# Binding a bacterial response regulator receiver protein

This site on a bacterial response regulator receiver protein combines a broad nonpolar surface with a cluster of acidic side chains. A binder had to cover the former without stripping water from charges it could not pair. All structures and binding effects described here were computed, not measured in a laboratory.

Target sequence: MSGKQKRFTILMADDDEDDCMLVRDAFNENRLRNALHCVRDGEALMDYLCRRGAYSDESLAPLPDLILLDLNMPKKDGREALREIKSNPALRRIPVVVLTTSIRDEDICQSYDMGANSYITKPLSFDELVTAIERLGNYWFGTVTLHLGKKKQREELNGCSSPGASPRSRGQG

Starting minibinder: SAEELFKIIKKMLEESGYPKAERFIEIAMKVKEKNDSPEAELLLIIYFILLVLFLRREKKKKNQ

Co-folded model of the target and the binder:
Amino acid sequence: MSGKQKRFTILMADDDEDDCMLVRDAFNENRLRNALHCVRDGEALMDYLCRRGAYSDESLAPLPDLILLDLNMPKKDGREALREIKSNPALRRIPVVVLTTSIRDEDICQSYDMGANSYITKPLSFDELVTAIERLGNYWFGTVTLHLGKKKQREELNGCSSPGASPRSRGQG
Amino acid sequence: SAEELFKIIKKMLEESGYPKAERFIEIAMKVKEKNDSPEAELLLIIYFILLVLFLRREKKKKNQ
């Protein structure tokens, strides 16, 4: 295993610190080598991503490959953080999966309008969990492209109706 | 790797006793089949995290 194996950095923004500790413990118990970083509110999330304050050291705040974002965090609104992430060319390519207890249609629509790759209500039952992962899977491969060199096709699924866009690589119908 | 993640998820679900565990396993298996895709591996990580968080909540409910 020479070093070609990808190690993902995941950033979890959730105000319940037990959630992050549990996930980190689960990674360790299963010997998963992925890095998990946690922030507890929207201010800390943006400080991490912009390397401000306690996160100014790049080694302590590596750029994540995935953001798990809980909208129901204190201080900075998660919706505002999502908007800031997707407005910044250096950050907007990072997949964001919104996890929230909200079932309001307005929050769901706003998250997708602001560029979330998926919106998952925290499931109350196992049936809801199965439904959530199925929907995520159906949506994921049509909307998420990680930048590992020259991956094509991002423009077919850039999330906006841009009839004037000029996609060089047309790998979609 | 996607294969390792799938095996971990499958083992957790088999130990859970939930009636629709087989459906979850099937969904994760389809994702694993895209093993050359980093998007697929990352999706399996998300499935793992969601399952971990769900099982924690279920354990908390039974303790109440």

The 64-residue binder laid its third helix along the site, supported by the other two. A script chose the substitutions, all in the binder, and each variant was compared with the baseline, the best design up to that point.

## The rim of the interface

According to the prediction, p.Ile8Met with p.Ala40Met made the binder no better or worse at holding the target. Met8, in the first helix, kept target Asn30 and Leu32, and Met40, in the third, kept target Phe141. The longer side chains found no new partners, and the baseline stood.

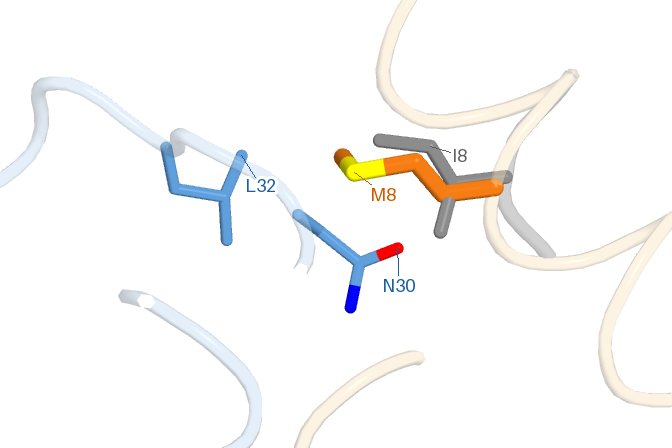
The p.Ile8Met substitution beside target Asn30 and Leu32, with the old side chain gray, the new one orange and target residues blue. In every panel, a dashed line is a polar contact in that particular model; the discussion ignores those that don't recur across predictions.

With p.Pro38Lys and p.Tyr47Gln, both in the third helix, modelled binding was worse. Lys38 gained a salt bridge to target Asp65 but left Leu148. Gln47 lost the tyrosine's contact with target Leu136 and its hydrogen bond to the Ile133 backbone. The new ion pair apparently could not offset these losses.

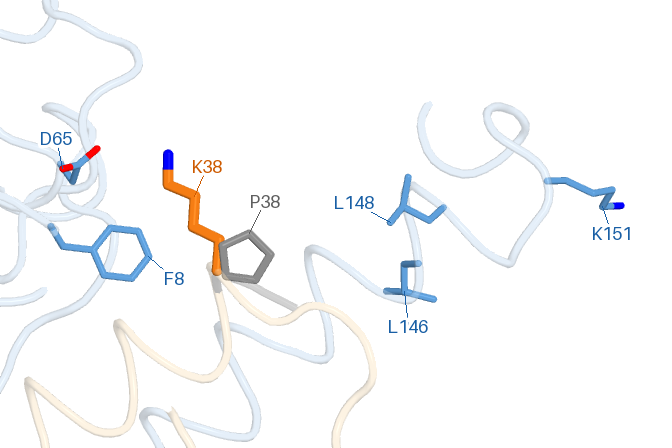
The p.Pro38Lys substitution with target Phe8, Asp65 and Leu148.

Relative to the baseline, p.Arg23Gln, p.Pro38Val and p.Arg56Lys seemed to leave predicted complex formation unaffected. Gln23 gave up a salt bridge to target Glu134, and Val38 lost target Leu148. Lys56 no longer paired with target Asp16, Asp18 and Asp19, although it stayed positive. These particular contacts thus appeared dispensable.

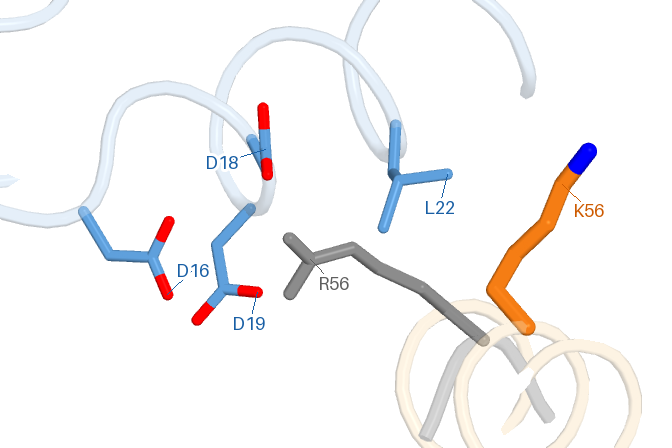
The p.Arg56Lys substitution with target Asp16, Asp18, Asp19 and Leu22.

The computed outcome for p.Lys34Arg with p.Lys61Arg was a gain, and this variant became the baseline. Arg34, in the second helix, rested on target Phe141 as lysine had, while Arg61 lost a marginal contact with target Leu124. Guanidinium groups can stack on aromatic rings, but the contacts did not explain the gain.

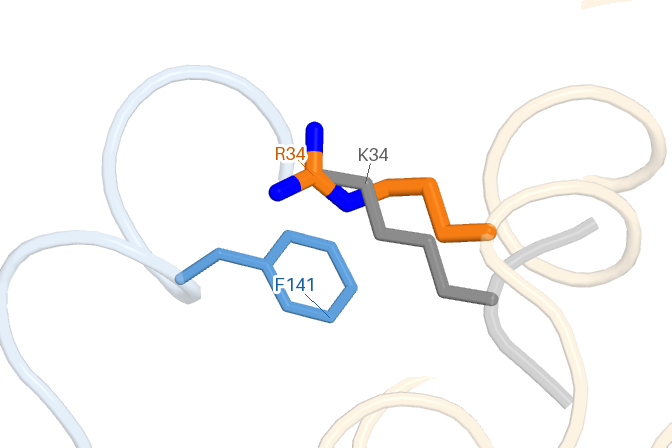
The p.Lys34Arg substitution beside target Phe141.

## The nonpolar face and its polar borders

Taken together, p.Phe24Tyr, p.Glu41Tyr and p.Leu50Thr were a predicted setback. Tyr24 kept target Phe126, Leu129, Val130 and Ile133, but brought a hydroxyl to that nonpolar patch. Tyr41 added a hydrogen bond to target Asn34, while Thr50 withdrew from target Leu99 and hardly reached Ile120. Either added polarity or lost packing could have been responsible.

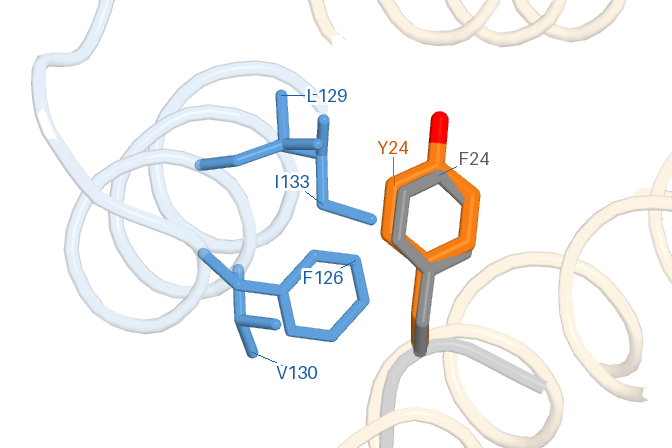
The p.Phe24Tyr substitution with target Phe126, Leu129, Val130 and Ile133.

The combination of p.Lys20Gln, p.Arg57Leu and p.Glu58Ile weakened predicted affinity. In the binder's first loop, Gln20 reduced a salt bridge with target Asp127 to a hydrogen bond. Leu57 lost the pairing with target Asp19 and found no stable partner, and position 58 remained peripheral. Weaker electrostatic attraction was a plausible cause.

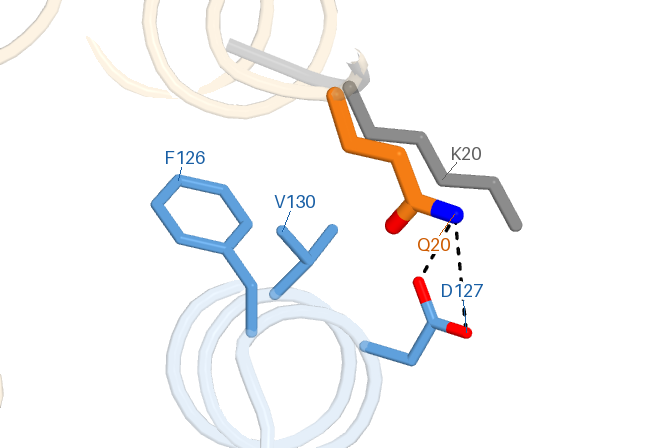
The p.Lys20Gln substitution with target Phe126, Asp127 and Val130.

In the model, p.Leu43His with p.Leu53Ile made the binder worse at holding the target. His43 put a polar ring against target Leu136 and Trp140 and lost Phe141, while Ile53 lost target Met12. Nearby, binder Glu39 lost its hydrogen bonds to target Trp140 and Leu146, suggesting that this end of the helix had loosened.

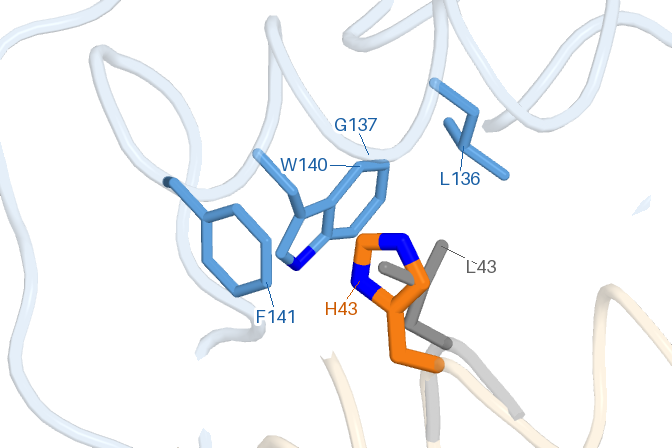
The p.Leu43His substitution with target Leu136, Trp140 and Phe141.

Carrying p.Tyr18Gln and p.Arg57Trp, the binder was expected to bind about as before. Gln18 still touched target Phe126. Trp57 exchanged the salt bridge with target Asp19 for a hydrogen bond and lay against Lys122 and Pro123. Added packing, and the removal of a positive charge beside that lysine, may have balanced the lost ion pair.

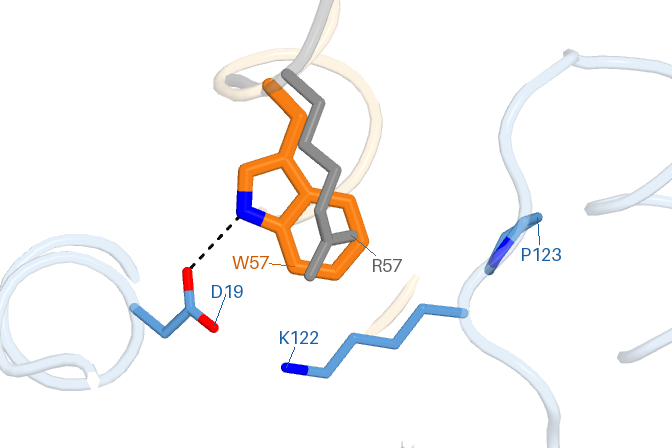
The p.Arg57Trp substitution with target Asp19, Lys122 and Pro123.

## Anchors along the helices

Against the baseline, p.Glu39Ile, p.Leu42Met and p.Arg56Tyr appeared to disfavor the modelled complex. Ile39 lost the glutamate's hydrogen bonds and its hold on the target loop from Val144 to Leu146, and Met42 also lost Leu146. Tyr56 retained only target Leu22, abandoning the aspartates. Both ends of the third helix were affected, so no single cause could be assigned.

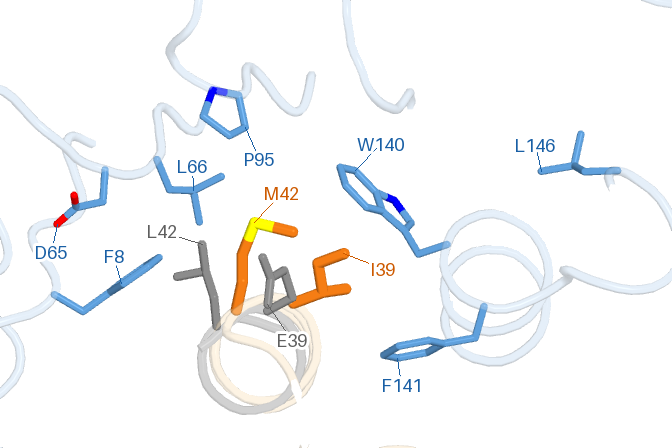
The p.Leu42Met and p.Glu39Ile substitutions with target Phe8, Leu66, Trp140, Phe141 and Leu146.

For p.Ile8Val with p.Leu50Thr, the calculated result was neither gain nor loss. Val8 kept target Asn30 but lost Leu32, and Thr50 only grazed target Leu99, Leu129 and Ile133. Since threonine was tolerated here, the earlier loss involving it more probably arose from p.Phe24Tyr, p.Glu41Tyr or the combination.

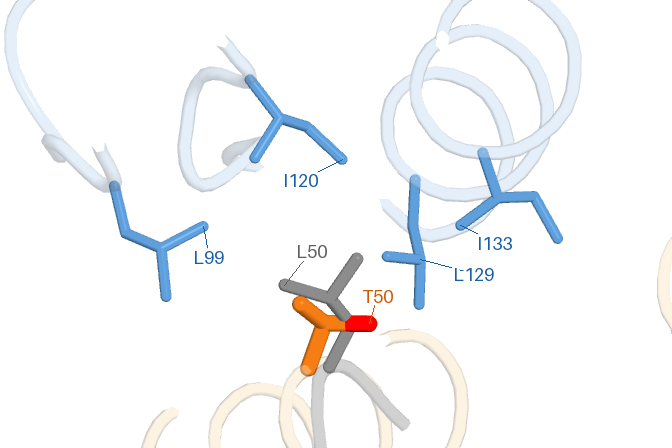
The p.Leu50Thr substitution with target Leu99, Ile120, Leu129 and Ile133.

The set of p.Ile8Val, p.Leu13Lys and p.Tyr18Phe amounted to a computed setback. Val8 and Phe18 preserved their partners, but Lys13 left target Phe126, and binder Lys20 and Arg23 lost their salt bridges. Because Val8 had been tolerated, the likeliest cause was a charged residue displacing leucine from an aromatic surface.

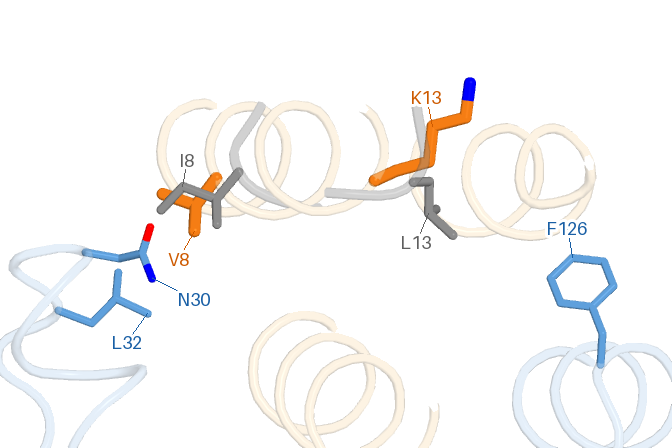
The p.Ile8Val and p.Leu13Lys substitutions with target Asn30, Leu32 and Phe126.

Introducing p.Glu39Asp, p.Phe54Leu and p.Arg57Ile greatly weakened predicted affinity. The shorter Asp39 touched only target Trp140 and lost the hydrogen bonds. Leu54 traded target Leu129 for Leu124, Ile57 lost target Asp19, and binder Leu13 and Lys20 left target Phe126. Preserving charge at position 39 did not preserve its contacts, which suggested that reach mattered.

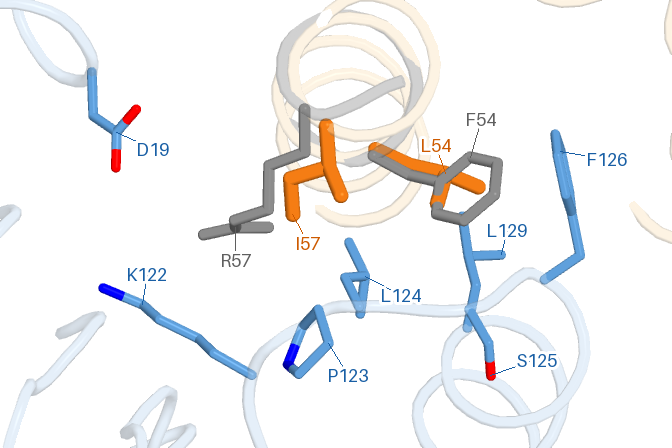
The p.Phe54Leu and p.Arg57Ile substitutions with target Asp19, Lys122, Leu124, Phe126 and Leu129.

## The middle of the third helix and the acidic cluster

The prediction for p.Phe48Tyr, p.Val52Leu and p.Leu53Lys was a better hold on the target, and this variant became the baseline. Tyr48 kept target Ala26, Phe27 and Leu32 while hydrogen bonding to Asn30, and Leu52 covered the same target residues as valine: Leu22, Val23 and Ala26. Lys53 replaced nonpolar packing with salt bridges to target Asp14, Asp19 and Asp70, despite the like charge of nearby Lys122. An amine suits such a cluster far more naturally than leucine, although its contribution was not isolated.

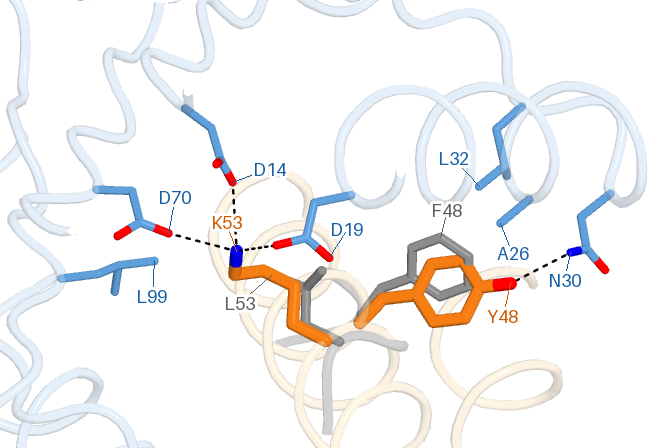
The p.Phe48Tyr and p.Leu53Lys substitutions with target Asp14, Asp19, Ala26, Asn30, Leu32 and Asp70.

With p.Ala21Gly and p.Leu43Thr, the binder was modelled to bind far worse. Position 21 scarcely met the target before or after, but glycine can destabilize a helix. The small, polar Thr43 lost target Leu136 and Phe141 and only brushed Trp140, and binder Glu39 again lost its hydrogen bonds.

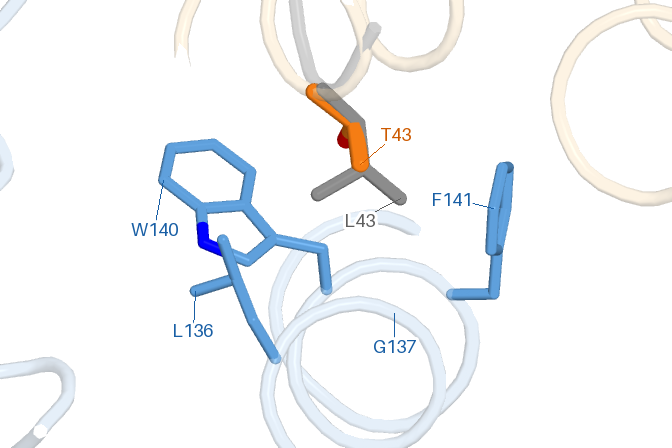
The p.Leu43Thr substitution with target Leu136, Gly137, Trp140 and Phe141.

Measured against the same baseline in the calculation, p.Ala21Gly with p.Leu43Tyr strongly disfavored complex formation. Tyr43 hydrogen bonded to the target Ile133 backbone but left Trp140, while binder Ile27 lost target Ile133 and binder Arg34 lost target Phe141. Leucine seemed to fit better than smaller or larger polar replacements, although the shared glycine could have caused much of both large losses.

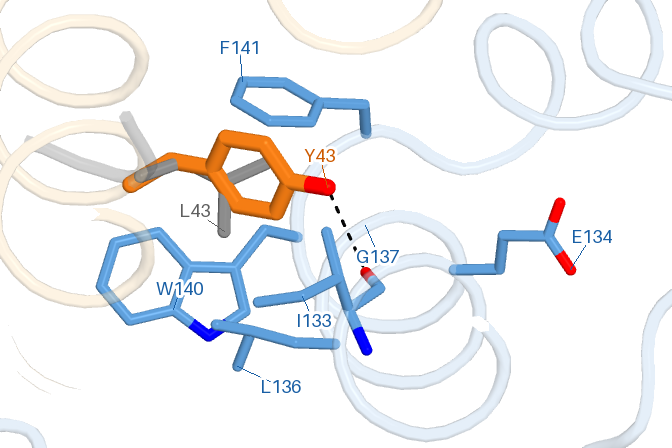
The p.Leu43Tyr substitution with target Ile133, Leu136, Gly137, Trp140 and Phe141.

The predicted outcome for p.Leu50Met with p.Arg56Met was a large loss. Met50 extended beyond target Leu99 to Pro123 and Leu129, while Met56 lost its salt bridges and lay on target Leu22 and Ala26. The whole binder shifted, so these contacts belonged to a different arrangement. Lysine had been tolerated at position 56, whereas both neutral replacements accompanied losses, suggesting that positive charge mattered there.

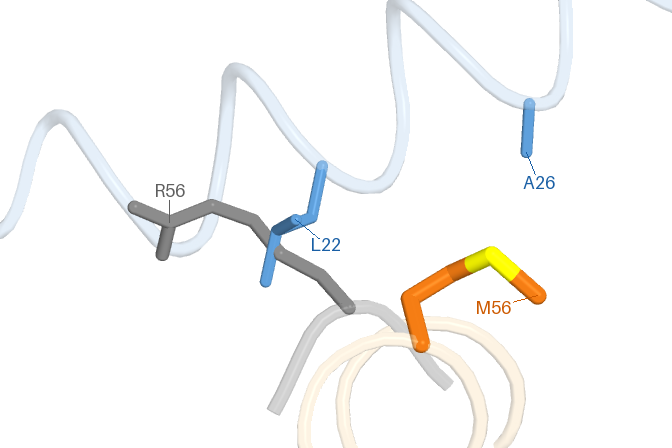
The p.Arg56Met substitution with target Leu22 and Ala26, the old binder overlaid on the new pose.

## What the target asks of a binder

The best design carried p.Lys34Arg, p.Phe48Tyr, p.Val52Leu, p.Leu53Lys and p.Lys61Arg. It was predicted to bind far better than the starting design, with a confidently modelled interface.

Final sequence: SAEELFKIIKKMLEESGYPKAERFIEIAMKVKERNDSPEAELLLIIYYILLLKFLRREKKRKNQ

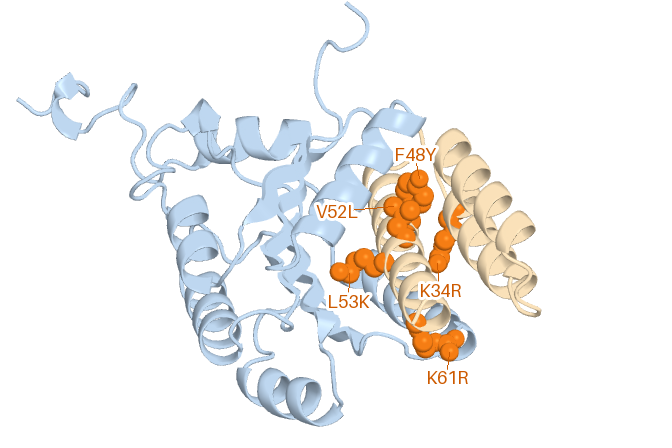
The final complex, with the target pale blue, the binder pale orange and side chains that differ from the start as orange spheres.

The predictions favored a largely nonpolar third helix, with binder Leu42, Leu43 and Ile46 against target Trp140 and its neighbors, and Leu52 against target Leu22 and Val23. Binder Leu13, Phe24 and Phe54 covered target Phe126. Polar groups were favored where they had partners: Glu39 at the target Leu146 backbone, Tyr47 at the Ile133 backbone, Tyr48 at Asn30 and Lys20 at Asp127. Positive side chains at binder positions 53 and 56 suited the acidic cluster. Arginines at 34 and 61 were favored as a pair, for unclear reasons, while positions 8 and 40 tolerated other nonpolar residues.

Because substitutions were tested in groups, these preferences remained inferences. The predictions argued against shortening Glu39 or making it nonpolar, placing polar residues at 13 or 43, introducing glycine at 21, and removing the positive charge at 56.